# Fitting a nanobody to a molybdopterin synthase sulfur carrier subunit

A protein surface that mixes nonpolar side chains, charges and exposed backbone poses a chemical problem: a binder must cover the nonpolar parts while replacing the hydrogen bonds that the polar parts give up with water. The site examined here was such a surface, formed by strands, helices and loops of a molybdopterin synthase sulfur carrier subunit from Rhodanobacteraceae. The binder was a nanobody of 125 residues. All structures were computed, and every gain, loss or preservation of binding was predicted rather than measured.

Target sequence: MIHVHLRYFASFAEATGRDAETLMIDHQDGAALFATLSARFQFRMPMARVRLAVNDHFVDWTHRLQDGDHVVFIPPVSGG

Starting nanobody: QVQLVESGGGVVQTGDSLMLSCTVSGHTSSIKVLGWFRQTPRKQREFVAAIASDSDSTIYGNSVKGRFTVSRDNAKNMVYLRMNSLKPEDTAVYFCAVARSGFVGVPDVDEYDYWGQGTQVTVSS

Folding the sequences together gives this model.
């Protein structure tokens, strides 16, 4: 298992009711993590509209998460 | 079908060190996360530290980071909490707990399936 530090912004903060959390999870990529969190907290925003940032760098959704990673789901800049 | 027994609690002075132990028995192969929590009267249980069962991944509560170390010995089915630079604010009943899920919100008490009975730590000024 690994641990990751999530930060939530905008609708993700609203859906989870928190600005941050620490999870201990099985080894997985960013897509799997997003899918699990989306199902648990009923995210309305589809993954296709979201960018994944790990340790302050944009990465593909297939990026394999590492122990201690700081993970952010970045929504579109202008919500309109 | 997992049983946890804490030991090593006691009365110490400010600045002292203490090591707690937790013996884990039963279906230990199902365990994914081993954690320590603490509780004072009139407060909810506070997360202290956690370690993965299959790696050196560790998480610490902000109030203990840098002072406490969690470790494990899978061959002995033991988890440990070494507490350095103890303060009166560390006075509490300390509980070990385990989670079997592959997805754990680490500080959330409801994520942990089995709990020990606790051991008292008292830090005098």
């Amino acid at each position: 298992m690994i641990h990751v530090h999530l930060r939530y912004f905008a609708s993700f903060a609203e859906a989870t009711g928190r600005d941050a959390e620490t999870l201990m999870i099985d080894h997985q990529d960013g897509a799997a993590l997003f899918a699990t969190l989306s199902a648990r907290f009923q995210f309305r925003m589809p993954m296709a509209r979201v960018r994944l940032a790990v340790n302050d760098h944009f990465v593909d959704w297939t990026h394999r998460l590492q122990d201690g990673d700081h993970v952010v789901f970045i929504p579109p800049v202008s919500g309109g | 079908q997992v049983q946890l027994v804490e030991s090593g609690g006691g009365v110490v002075q400010t600045g002292d060190s203490l090591m707690l132990s937790c013996t884990v028995s039963g279906h230990t192969s199902s365990i994914k996360v081993l954690g320590w929590f603490r509780q004072t009267p009139r407060k909810q249980r506070e997360f202290v530290a956690a370690i993965a069962s299959d790696s050196d991944s560790t998480i610490y509560g902000n109030s203990v980071k840098g002072r406490f170390t969690v470790s494990r010995d899978n061959a002995k089915n033991m988890v440990y909490l070494r507490m350095n630079s103890l303060k009166p604010e560390d006075t509490a009943v300390y509980f070990c707990a385990v989670a079997r899920s592959g997805f754990v919100g680490v500080p959330d008490v409801d994520e942990y399936d089995y709990w020990g009975q606790g051991t008292q730590v008292t830090v005098s000024s």

Residues are numbered sequentially along each chain, without an antibody numbering scheme. In the starting model, the binder's CDR3 ran along the target strand from T22 to D26, while CDR1 and CDR2 gathered near the target's N terminus. Each design was compared with the parent sequence, meaning the best one found up to that point.

## V106G

Replacing the binder's V106 with glycine weakened the modelled interaction. This CDR3 valine had formed a backbone hydrogen bond with target T22 and packed against L23 and M24, whereas glycine only grazed T22. Glycine retains the backbone groups needed for that bond, so its loss suggests that the valine side chain had also helped hold the loop in an extended shape.

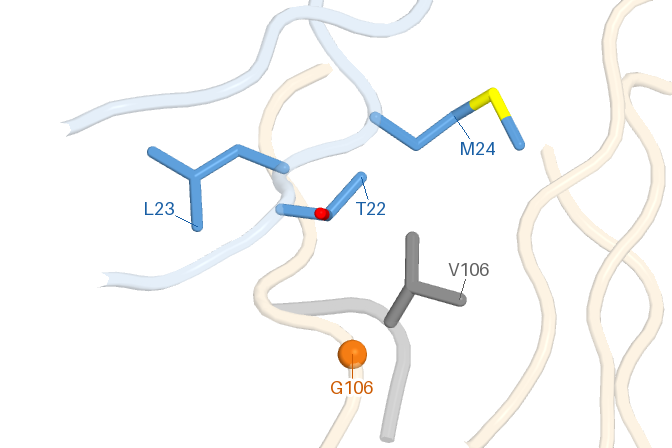
The V106G replacement beside target T22, L23 and M24, with the old side chain in gray, the new residue in orange and the target in blue. Each close-up shows one of several predicted models, with close polar atoms joined by dashes; the discussion ignores those that don't recur across predictions.

## T58P

With T58P in CDR2, the modelled interface deteriorated. Threonine and proline each made only marginal contact with target H3, but the neighboring binder residue S57 lost its packing on I2 and its hydrogen bond to the H3 backbone. Proline restricts backbone rotation, and probably disturbed the placement of that serine.

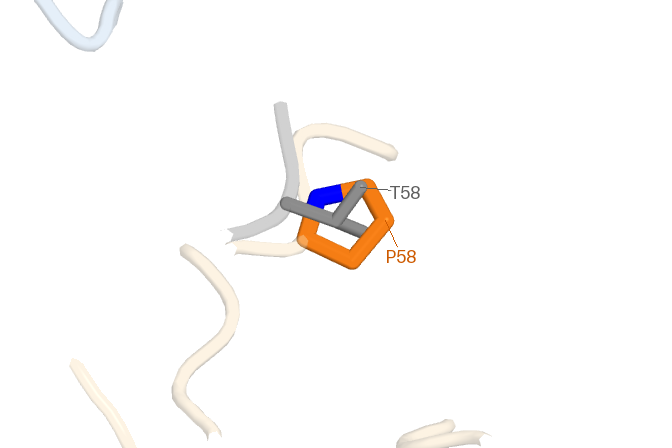
The T58P replacement, with no target residue near enough to be drawn.

## F103S

The F103S design came out far behind in the prediction. The binder's phenylalanine had reached from CDR3 into a patch formed by target strand residues L23 and I25 and helix residues T36, L37 and R40. With serine, no reliable binding arrangement emerged. A small hydroxyl side chain cannot cover the same nonpolar surface, so the ring was likely a principal anchor.

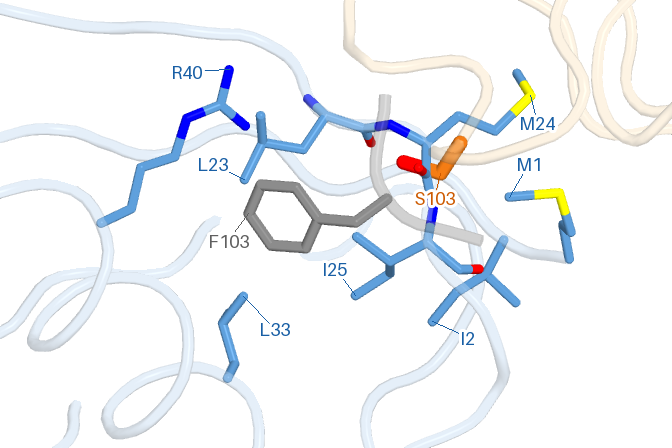
The F103S variant laid onto the parent's pose, among target residues including L23, I25, L33 and R40.

## S57T

Threonine in place of the binder's S57 made the modelled interaction much weaker. Serine had packed on target I2 and formed hydrogen bonds with D67 and with both the backbone and side chain of H3. The variant could not be placed with confidence. Since threonine keeps the hydroxyl, the added methyl group may have interfered with a closely fitted polar network.

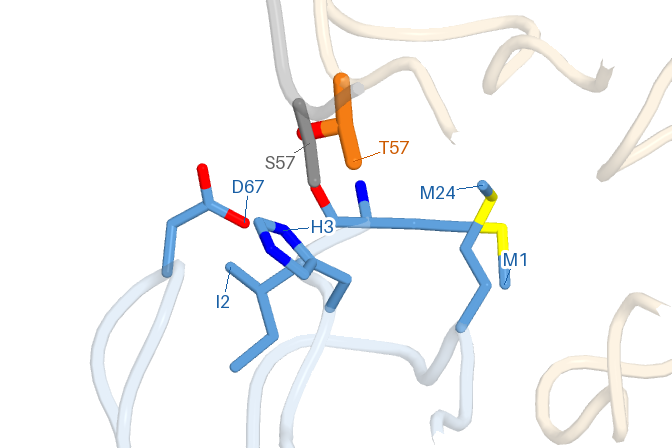
The S57T replacement near target M1, I2, H3, M24 and D67.

## A52V

The modelled interface deteriorated sharply with A52V. The binder's alanine, in CDR2, had lain at the edge of contact with target M1 and M24, and the valine design yielded no dependable pose. Light contact need not mean spare room: a branched side chain may have crowded the methionines or distorted the loop.

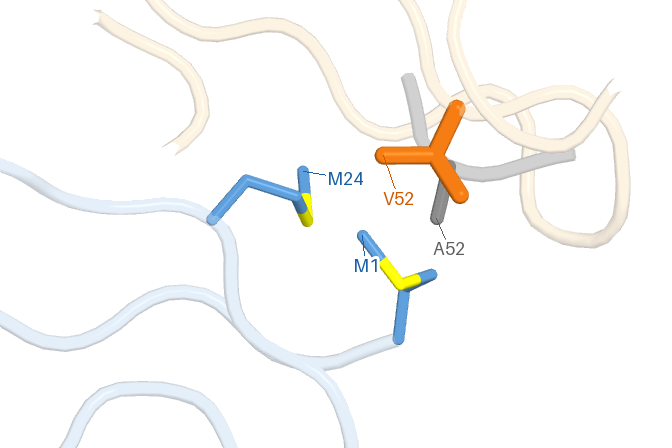
The A52V replacement beside target M1 and M24.

## S57N

The S57N design fell far behind the parent sequence in the prediction, and its position on the target was uncertain. Asparagine can donate and accept hydrogen bonds, but its amide extends farther than the serine hydroxyl that had engaged target H3 and D67. Together with the threonine result, this suggested that size and geometry mattered here as well as polarity.

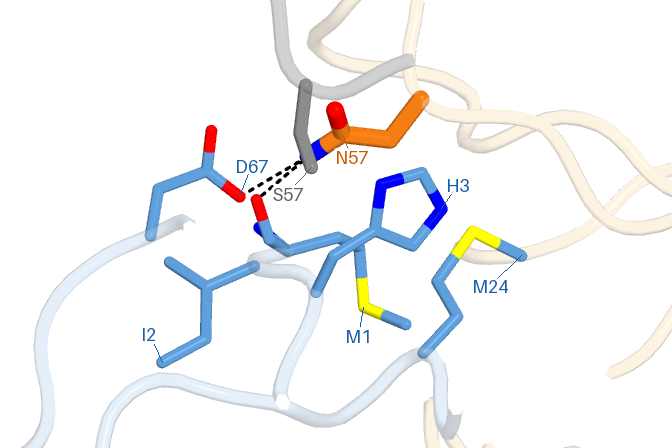
The S57N replacement near target M1, I2, H3, M24 and D67.

## E111D

Shortening the binder's E111 to aspartate improved the modelled interface. Both acids formed a salt bridge from CDR3 to target R40. Elsewhere, binder V33 stopped packing on target M1, and binder S57 stopped packing on I2. A shorter side chain has less freedom to lose on pairing, but the contacts themselves did not explain the gain. E111D was carried forward into the parent sequence.

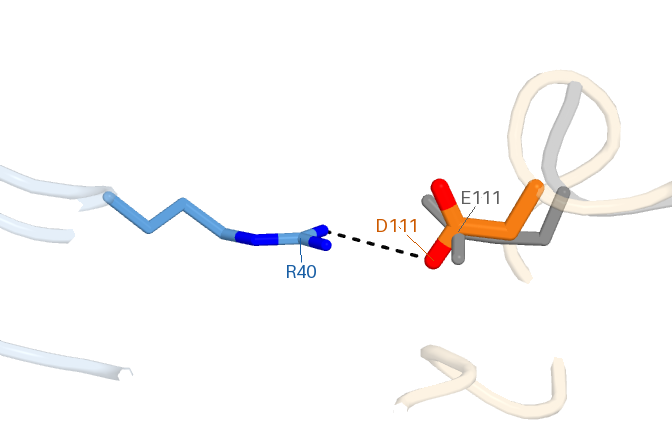
The E111D replacement beside target R40.

## V104T

With V104T, the modelled interaction became much weaker. The backbone hydrogen bond from this CDR3 position to target M24 survived, so the contacts offered no explanation. Threonine resembles valine in shape but exchanges a methyl group for a hydroxyl. One possibility was that the loop needed a nonpolar side chain here to support its conformation.

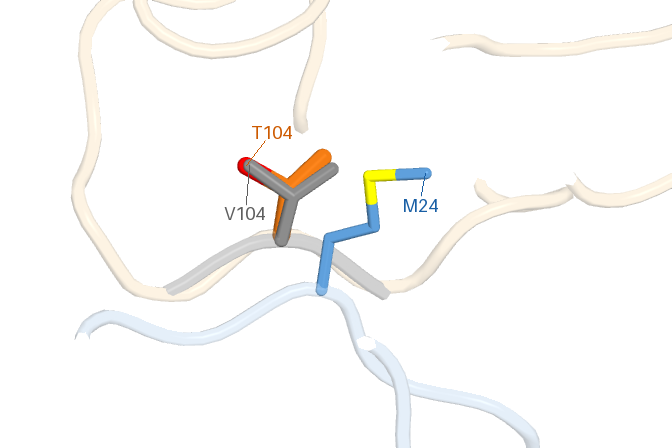
The V104T replacement beside target M24.

## T58Y

Tyrosine at binder position 58 left the modelled interaction essentially unchanged. Threonine had just brushed target H3, and tyrosine brushed both H3 and M24. Binder S57 regained its packing on I2, while binder D54 lost its packing on M1. The position evidently had room for a ring but offered it little to grip, and the parent sequence kept threonine.

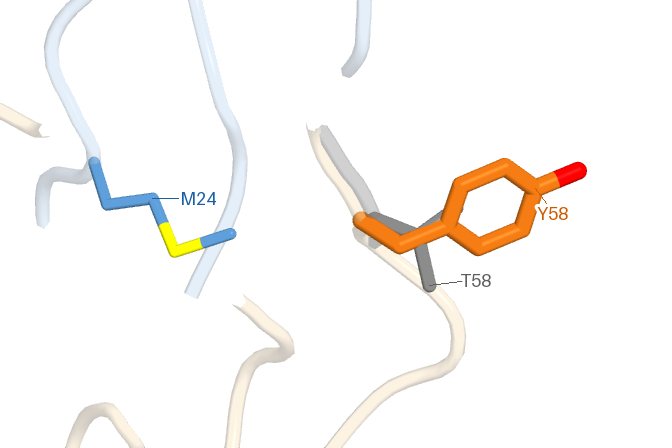
The T58Y replacement near target M24.

## S57T with D111 present

Introduced into the parent sequence carrying D111, S57T came out behind in the prediction. Threonine kept the hydrogen bond to target D67 but packed against H3 where serine had hydrogen bonded to it. Binder S55 also lost its bond to the M1 backbone, although binder D108 gained a salt bridge with R40. The setback was milder than before and again suggested that extra bulk disturbed the CDR2 network.

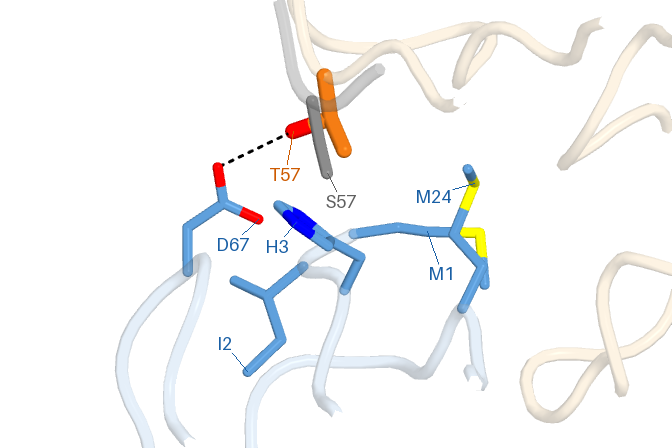
The S57T replacement in the D111 background, near target M1, I2, H3, M24 and D67.

## S101R

The modelled interface deteriorated when the binder's S101 became arginine. Both residues made only glancing contact with target M1, so the long, charged side chain found no new partner. No lost contact accounted for the result, though added bulk at this point in CDR3 may have affected the loop itself.

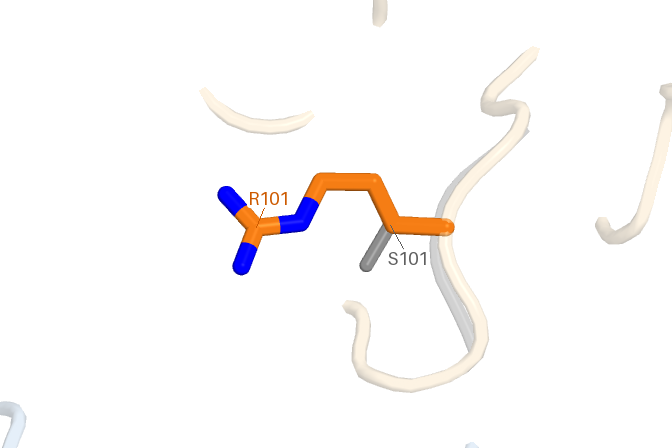
The S101R replacement, with no target residue within drawing range.

## G105R

Arginine in place of the binder's G105 made the modelled interaction stronger. Glycine had scarcely reached target T22 and L23. Arginine formed a salt bridge with E21, hydrogen bonded to the T16 backbone and packed against R18, L23 and F41. Binder V33 also regained its packing on M1, and an unfavorable approach between binder D108 and target E21 disappeared.

Arginine suits such a mixed surface because its hydrocarbon stem can lie against nonpolar groups while its charged tip reaches polar ones. These gains apparently outweighed its proximity to the positive charge of target R18. G105R joined E111D in the parent sequence.

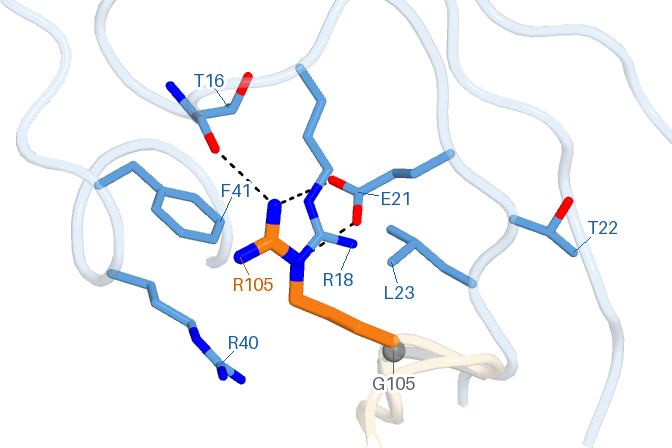
The G105R replacement among target T16, R18, E21, T22, L23, R40 and F41.

## D54N

The D54N design finished about level with the parent sequence in the prediction. In CDR2, aspartate had packed on target M1 and hydrogen bonded to its backbone; asparagine kept the bond but lost the packing. The negative charge therefore seemed dispensable, at least when a polar group of similar size remained. Aspartate was retained.

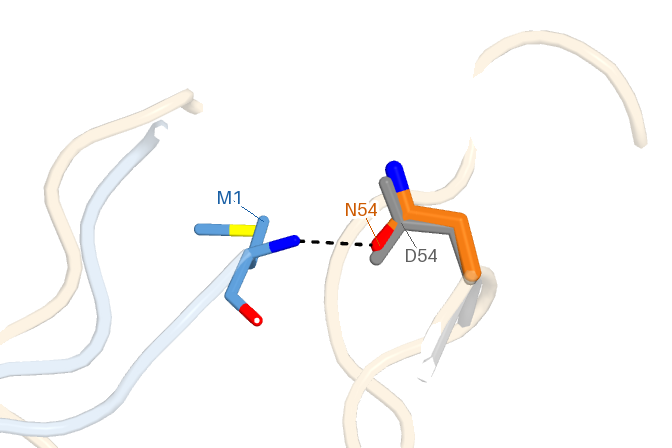
The D54N replacement beside target M1.

## S101L

Leucine at binder position 101 weakened the modelled interaction. Like serine, it hardly touched target M1, and the contacts again left the outcome unexplained. Because both a charged and a nonpolar replacement had fared poorly, the common difficulty may have been their greater size or the loss of the serine hydroxyl.

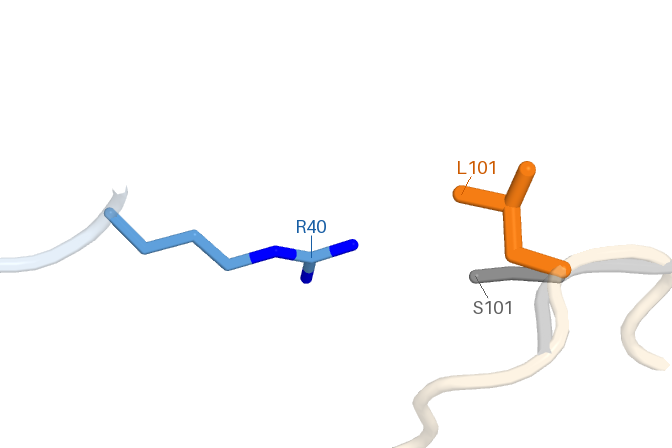
The S101L replacement with target R40.

## T58P with R105 and D111 present

In this background, T58P caused the modelled interface to deteriorate. The light contact of binder position 58 with target H3 faded, and binder S55 and S57 lost their hydrogen bonds to the backbones of M1 and H3, respectively. Since tyrosine had been tolerated, the repeated penalty pointed to proline's effect on the CDR2 backbone.

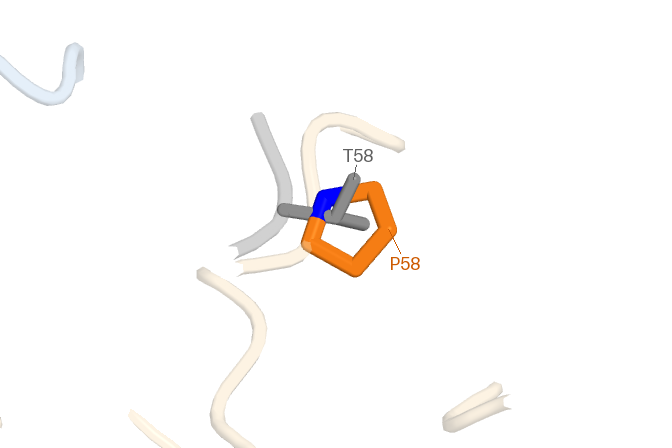
The T58P replacement in the R105/D111 background, with no target residue close enough to show.

## D111E

Restoring glutamate at binder position 111 left the modelled interface about as good as before. Either acid formed the salt bridge with target R40. The earlier advantage of aspartate thus did not reappear with R105 present, which argued against a general preference for the shorter side chain. The parent sequence kept D111.

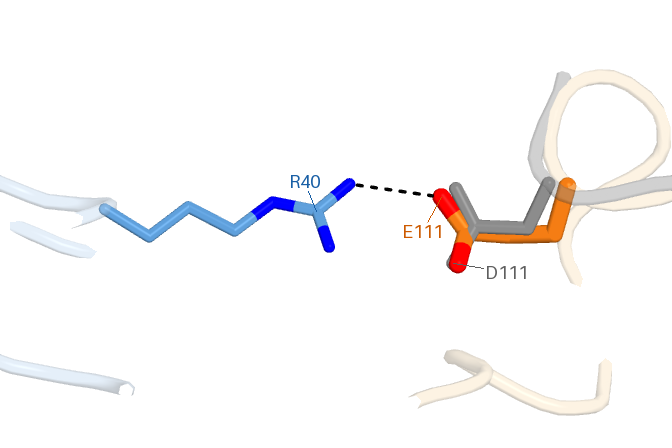
The D111E replacement beside target R40.

## V104D

The V104D design came out far behind in the prediction. The binder's valine had formed a backbone hydrogen bond with target M24, whereas the aspartate variant had no credible pose. Aspartate is poorly suited to strand conformations and costly to remove from water. Threonine favors strands, however, and had also fared very poorly, so the loss of nonpolar character was the likelier shared cause.

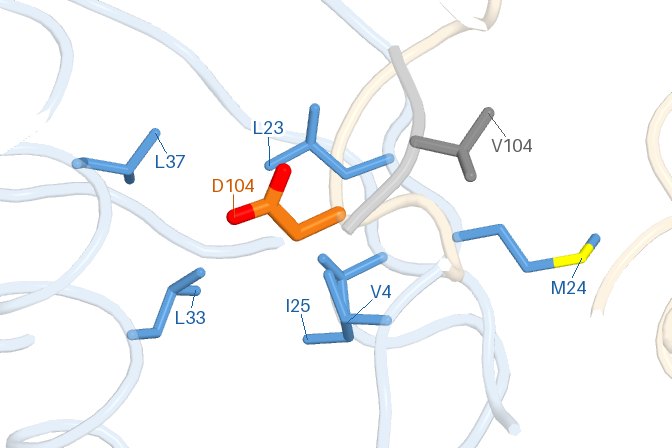
The V104D variant laid onto the parent's pose, near target V4, L23, M24, I25, L33 and L37.

## P107D

Replacing the binder's P107 with aspartate improved the modelled interface. Proline had only skimmed target T22. Aspartate formed a salt bridge with R18, taking over from binder D108, although it also approached the like charge of target E21. Binder R105 gained packing on E21 and R40, and binder A52 began to pack on M1 as V33 ceased to.

The new acid may have offset the repulsion between binder R105 and target R18, and removing proline may have let the loop settle closer. This design could not separate those effects. P107D was carried forward.

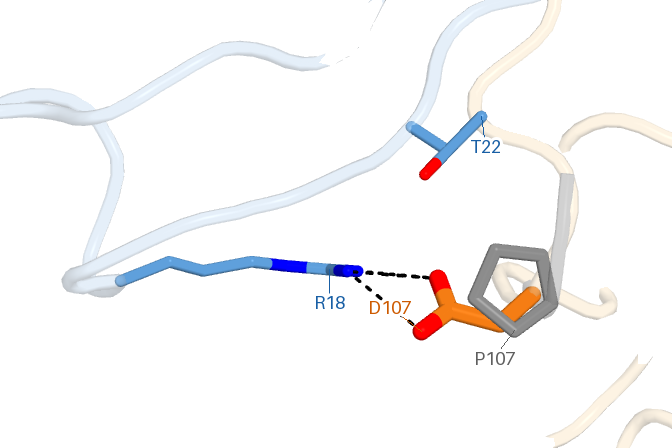
The P107D replacement near target R18 and T22.

## The resulting design

The best design was G105R/P107D/E111D, with all of its replacements in CDR3. It came out far ahead of the starting nanobody in the prediction, and its interface was modelled with confidence.

Final nanobody: QVQLVESGGGVVQTGDSLMLSCTVSGHTSSIKVLGWFRQTPRKQREFVAAIASDSDSTIYGNSVKGRFTVSRDNAKNMVYLRMNSLKPEDTAVYFCAVARSGFVRVDDVDDYDYWGQGTQVTVSS

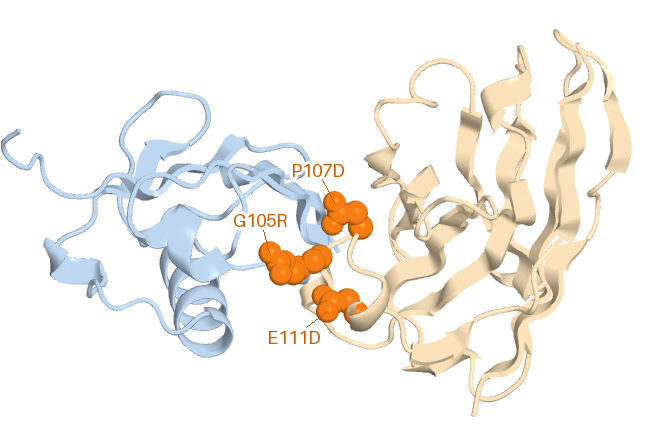
The final complex, with the target in pale blue, the binder in pale orange and the side chains that differ from the start as orange spheres.

## What this target asks of a binder

The predictions favored an extended CDR3 whose backbone, at G102, V104 and V106, paired with target D26, M24 and T22. Along that stretch they favored a large nonpolar anchor, F103, against target L23, I25 and the adjoining helix, with valine at binder positions 104 and 106. Serine at 103, polar replacements at 104 and glycine at 106 were all disfavored.

Around this core, the models favored charges matched to the target: binder R105 reaching E21 while packing on L23 and F41, D107 facing R18, and either acid at 111 facing R40. Salt bridges from binder D108 to R40 and K32 to D26 were also present in the final model, although neither position was varied.

Near the target's N terminus, the predictions favored small binder residues: alanine at 52, serine at 57 for hydrogen bonding to target H3 and D67, and serine at 101. Binder position 54 accepted aspartate or asparagine, and position 58 accepted threonine or tyrosine. The changes to avoid there, as far as the models showed, were added bulk at 52, 57 or 101 and proline at 58.